The target is a bacterial DUF1905 domain-containing protein.

Target sequence: MSDHVFHAQVWEHSPDEPGSRHFLTLPADVAEDVAFEAGPRGGFGSVRVEVTVGRSTWRTSLFPDSKAGTFVLPMKKPVRLANDLHAGDTCEVRLTLVGS

Starting minibinder sequence: NKEFNEFLKRYKKNSEKFFKDVLRALKKAGDKEFRKGLKIAKKKFEEAIKIGEKGVKSKKNREKLMSKIEEIIYHAWSLKQEVEN

Predicted structure:
Amino acid sequence: MSDHVFHAQVWEHSPDEPGSRHFLTLPADVAEDVAFEAGPRGGFGSVRVEVTVGRSTWRTSLFPDSKAGTFVLPMKKPVRLANDLHAGDTCEVRLTLVGS
Amino acid sequence: NKEFNEFLKRYKKNSEKFFKDVLRALKKAGDKEFRKGLKIAKKKFEEAIKIGEKGVKSKKNREKLMSKIEEIIYHAWSLKQEVEN
């Protein structure tokens, strides 16, 4: 069970569409390690994780972004508000894979 | 082409329950804007699958379509994450 620590910038997905969301993109080396640790993936290719950013710890899923060769991590509003994070901000992320 | 067809089959197979589960969460939360966003996402997803099933000649266009389908899914999933605590 590996603990992955990295920095990533918050970005906003398609702000001109209803319900625009915020995400982080995993660095390529972290994504490679996560994919190797996860092994074969079914469904939408997602990986379940526990994530810590600043004062928040929660469970969510990483989703593949094949164009970027990595995963994206949703940054829901309660986490962003608790940590004063906005699009363009960089934060430290700690994550661990959670068995399904 | 085989990998692309397997991708389409897998995403199509898993999509019915997925969109139903997201809709259920958004209805419970009473979020009108997110429900509208989900309806648009589901329509885009269904259109993208149909395009893929008709056949896509170029590897580049198959990769573009796969990325589009992935984007639709993670965007819709993020709506669910916003309303569940």

All the structures and binding outcomes that follow were computed by a model, and none was measured.

The first mutant, E70F, was predicted to be strongly deleterious. In the starting design, E70 on the binder's third helix hydrogen-bonded to both the side chain and the backbone of target S66, despite lying near the like charge of target D65. With phenylalanine, the binder could not be placed with confidence. The ring cannot form those bonds, a plausible cause, and the start remained the working design.

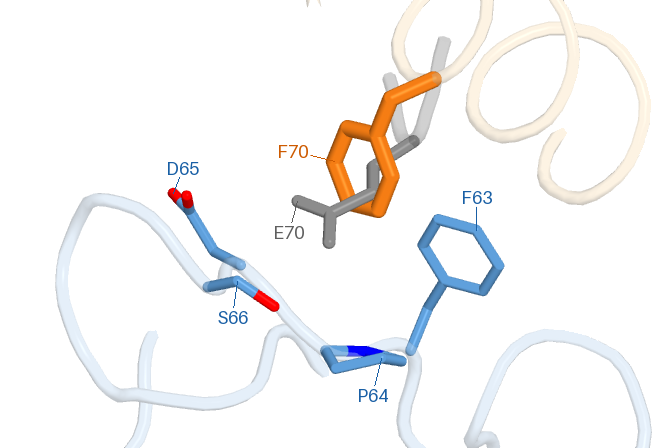
E70F beside target F63, P64, D65 and S66, with the old side chain in gray, the new one in orange and target residues in blue. The close-ups each come from a single predicted structure, whose polar contacts are dashed; the discussion ignores those that don't recur across predictions.

On the binder's first helix, F18M also came out as strongly deleterious in the prediction. F18 had rested against target F44, a loop residue, and methionine left no reliable binding arrangement. A flexible chain may be a poor substitute for a ring here, even though both are hydrophobic.

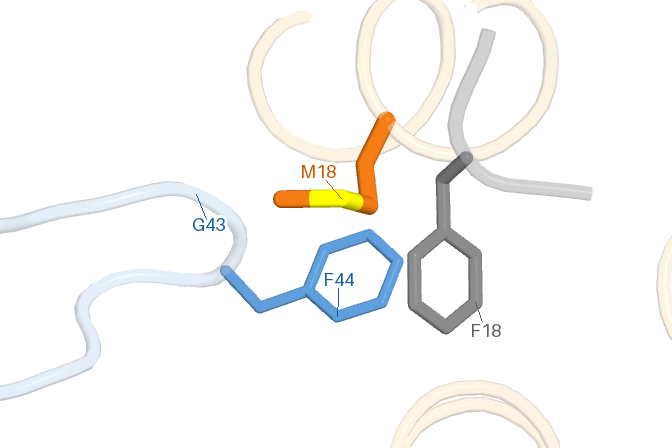
F18M, shown with target G43 and F44.

R10S, on the same helix, was predicted to be highly deleterious. The arginine had lain against target G43 and hydrogen-bonded to its backbone. With serine, the binder shifted, and position 10 made a backbone-to-backbone hydrogen bond with target G19 instead. Serine was probably too short to hold the original partner.

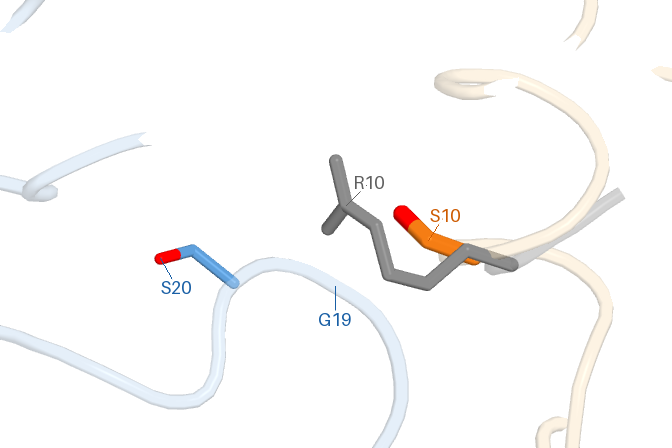
R10S near target G19 and S20, with the old binder superimposed on the new pose.

For E82L, near the end of the third helix, the prediction was a large deleterious effect. E82 had formed a salt bridge with target R21, touched target K76 and hydrogen-bonded to the backbone of target K77. Leucine only grazed target S20, and binder L79 lost its contact with R21. This basic patch seemed ill suited to a purely hydrophobic side chain.

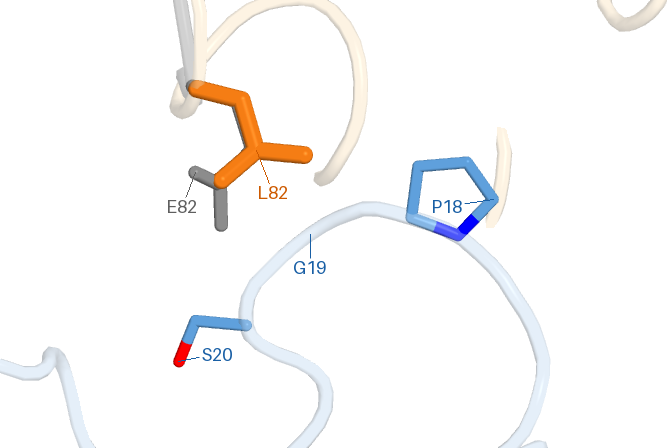
E82L near target P18, G19 and S20, with the old binder overlaid on the new pose.

E63L, earlier in the third helix, was predicted to be strongly beneficial. The glutamate had made no lasting contact, whereas leucine settled against target S66. Binder M66 now met S66 too, binder S67 hydrogen-bonded to target D65, and binder E33 reached target P18, although binder I73 parted from target F63. Leucine may have helped seat the helix against the S66 loop. This mutant became the working design.

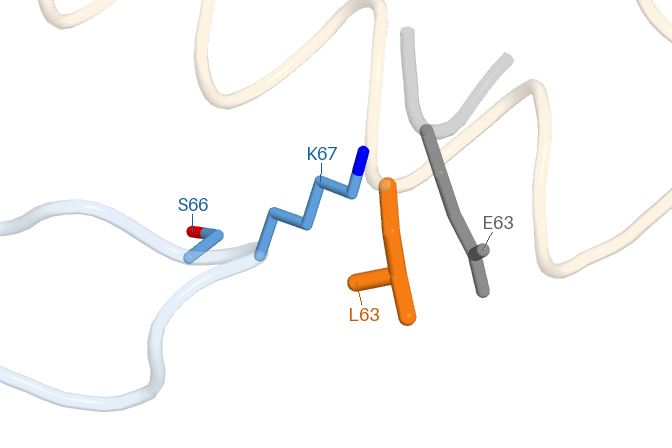
E63L alongside target S66 and K67.

On that background, I73M was predicted to be deleterious. Both the old and the new side chain at this third-helix position lay against target F44, so the contacts did not explain the difference. Isoleucine stayed.

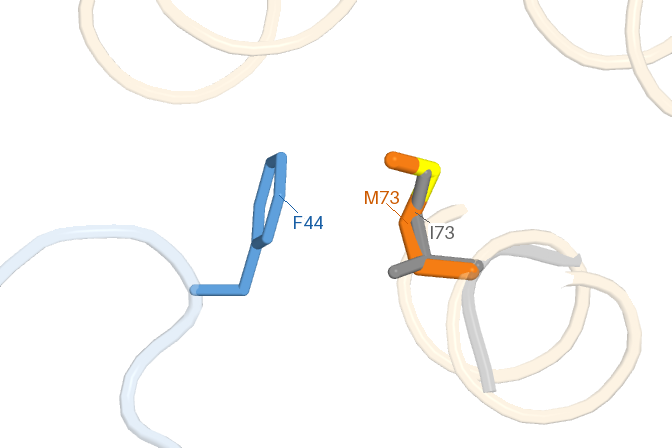
I73M next to target F44.

Back at position 63, L63S had a deleterious predicted effect. Where leucine had pressed on target S66, serine merely brushed target K67, and binder S67 lost a hydrogen bond to the S66 backbone. With both glutamate and serine behind leucine, we can infer that nonpolar bulk here supported the neighboring polar contacts.

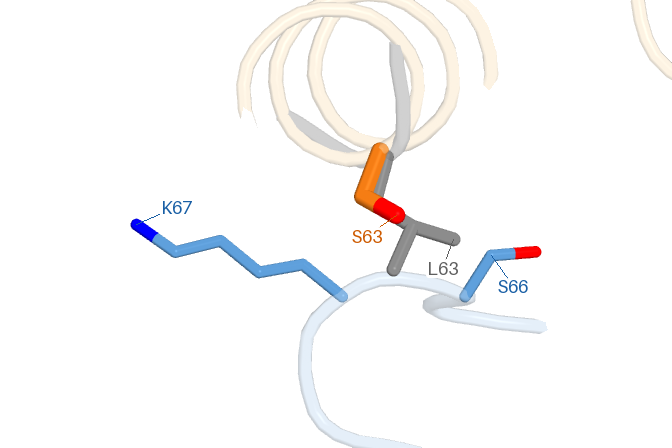
L63S with target S66 and K67.

E70S was predicted to be severely deleterious. In the working design, E70 lay along target P64, D65 and S66 and hydrogen-bonded to S66; serine scarcely reached any of them. The links from binder E33, L63 and S67 to target P18, S66 and D65, respectively, also disappeared. New contacts from binder N14 to target G43 and binder I73 to target F63 did not compensate. Taken with E70F, this suggested that the position needed both reach and hydrogen bonding.

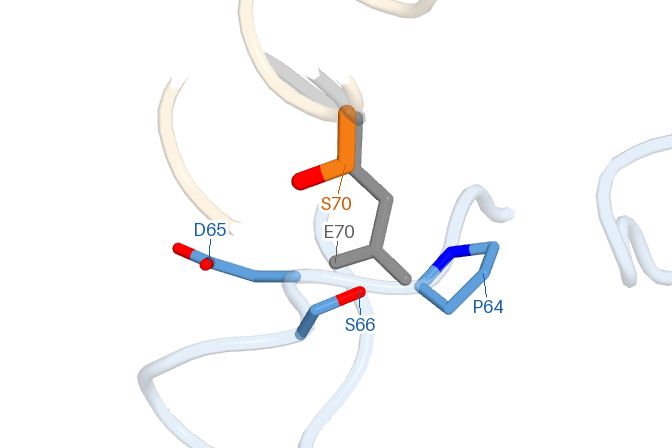
E70S beside target P64, D65 and S66.

On the second helix, G37V was neutral in the prediction and was not carried forward. Glycine had skimmed target P18, and valine only skimmed P18 and G19. The salt bridge from binder K44 to target E17 was lost, which hinted that it contributed little.

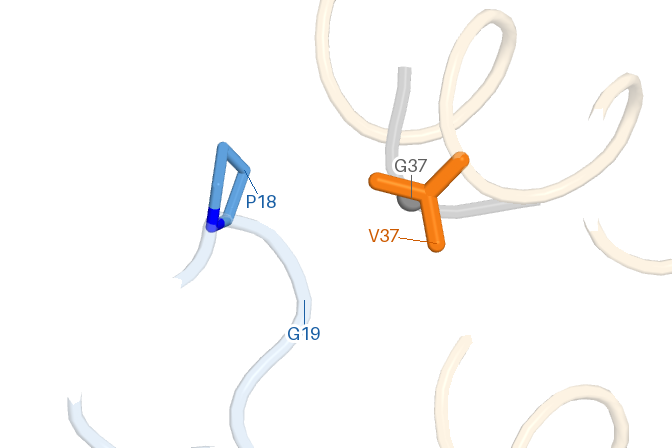
G37V near target P18 and G19.

Y74A, in the third helix, was predicted to be beneficial. Tyrosine had contacted target W11, F23, F63 and V72, and alanine kept only F23 and F63. Around it, however, binder I73 regained target F63, binder L63 reached target K67, and binder S78 exchanged its contact with F23 for a hydrogen bond to target R21. Perhaps the large ring had kept the rest of the helix from settling, a reminder that a residue with many neighbors need not fit well. The working design now carried E63L/Y74A.

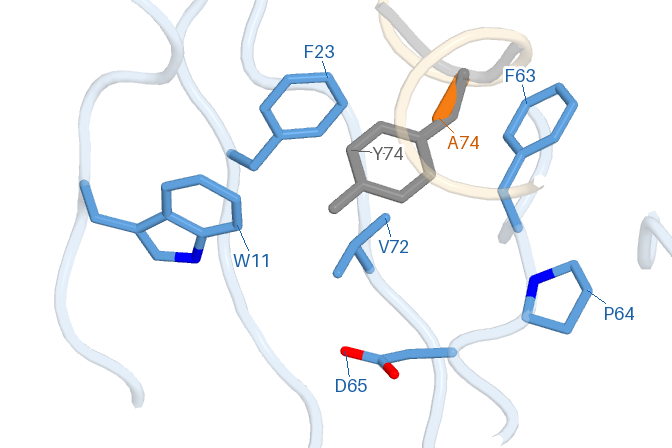
Y74A among target W11, F23, F63, P64, D65 and V72.

Against this new working design, the prediction for E82Y was deleterious. Tyrosine still touched target R21 and K77, but gave up the salt bridge to R21, the hydrogen bond to the K77 backbone and the contact with target K76. Binder F34 gained a contact with R21, yet packing apparently could not replace the polar interactions.

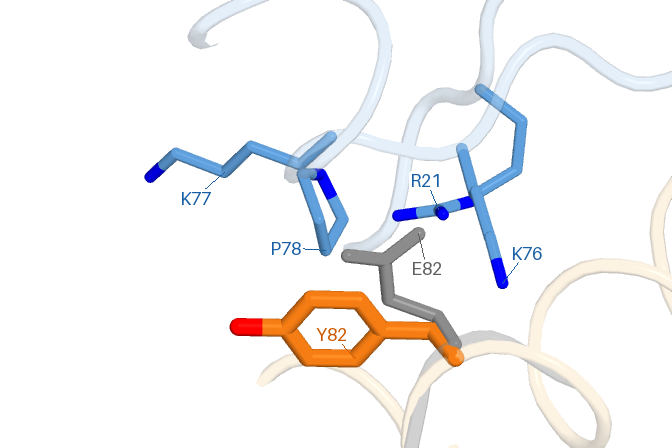
E82Y with target R21, K76, K77 and P78.

K36V, on the second helix, was predicted to be neutral. Lysine and valine both leaned on target P18, suggesting that the proline needed only some hydrocarbon to rest against, with or without a charge. The working design kept lysine.

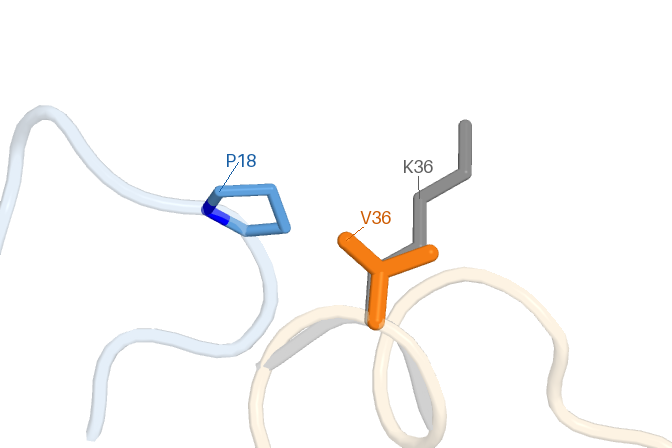
K36V beside target P18.

The third-helix mutation K64E likewise had a neutral predicted effect. Lysine had hardly touched target K67, while glutamate lay against it and formed a salt bridge. Such a pair may gain little on a loop where water can satisfy both charges. The mutation was not retained.

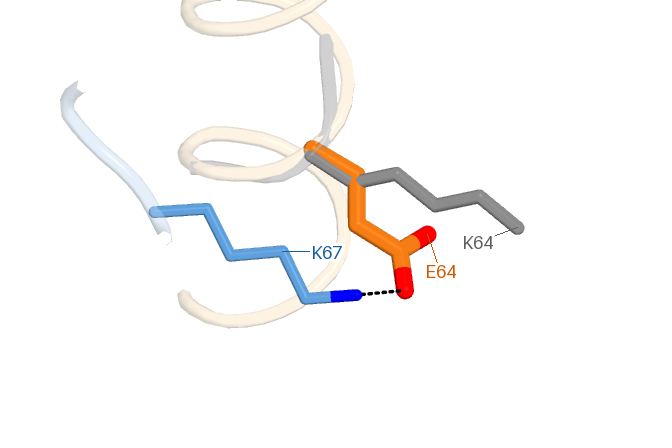
K64E next to target K67.

E82Q was predicted to be deleterious. Glutamine preserved the packing against target R21 and K77 and the hydrogen bond to the K77 backbone, but lost the salt bridge and the contact with target K76. Binder S78 also lost its hydrogen bond to R21, while binder F34 gained a contact there. Because glutamine is close to glutamate in shape, this pointed to the negative charge, which leucine and tyrosine had lacked as well.

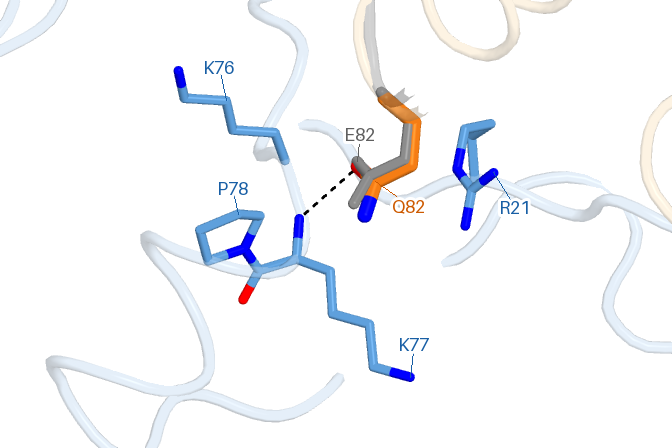
E82Q alongside target R21, K76, K77 and P78.

On the first helix, S15I was computed to be neutral. Isoleucine, like serine, made only glancing contact with target F44. Binder S78 picked up a contact with target P74 to no evident advantage, and the working design was unchanged.

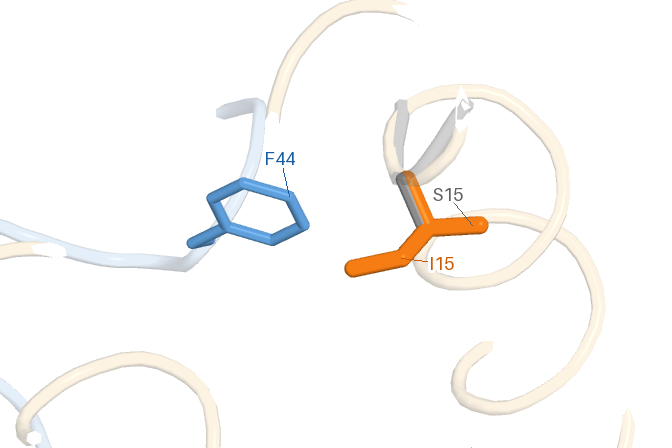
S15I near target F44.

S15A, at the same site, was also predicted to be neutral, so serine stayed. Alanine remained at the fringe of target F44, just as serine had. Position 15 seemed too peripheral for these changes in size or polarity to matter.

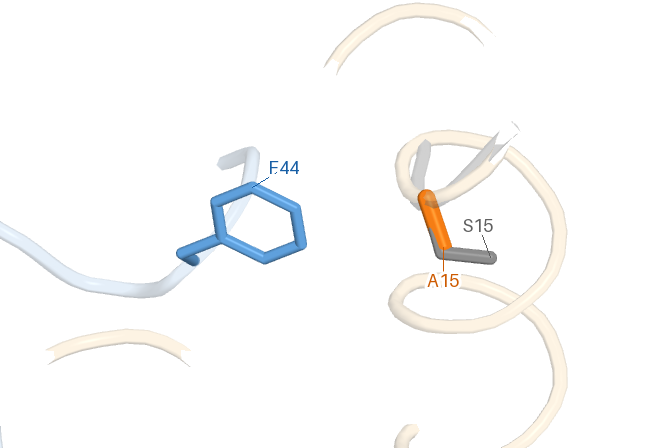
S15A, shown with target F44.

The best design overall was therefore E63L/Y74A, which had a confidently modelled interface and was predicted to be far better than the start.

Final sequence: NKEFNEFLKRYKKNSEKFFKDVLRALKKAGDKEFRKGLKIAKKKFEEAIKIGEKGVKSKKNRLKLMSKIEEIIAHAWSLKQEVEN

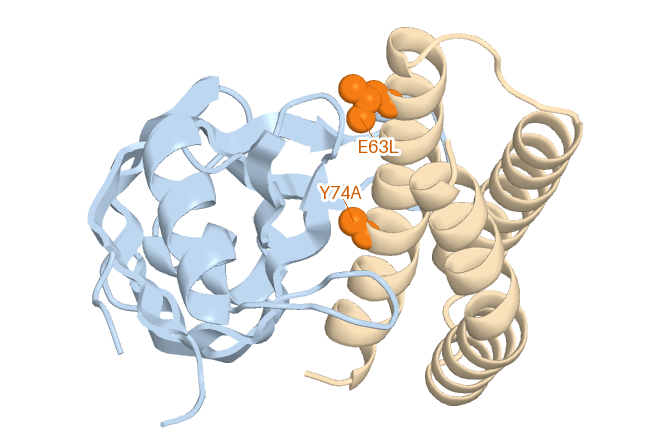
The whole final complex, with the target in pale blue, the binder in pale orange and the side chains changed by E63L/Y74A as orange spheres.

So what does this target want from a binder? The predictions favored an interface carried mainly by the third helix, with glutamate at 70 to hydrogen-bond to target S66 and glutamate at 82 to pair with target R21. On that helix they also favored leucine at 63 against the S66 loop, isoleucine over methionine at 73, and a small alanine over tyrosine at 74, facing target F23 and F63. Binder H75 and W77 also lay in the interface, but their importance went untested. On the first helix, the predictions favored a long arginine at 10 for the backbone of target G43 and an aromatic ring at 18 for target F44.

The changes to avoid, by the same predictions, were removing the charge at 82, putting a short or nonpolar side chain at 70, using a polar one at 63, shortening 10 and giving up the ring at 18. Binder positions 15, 36, 37 and 64 tolerated the mutations tried but offered no predicted gain, even when a new salt bridge formed.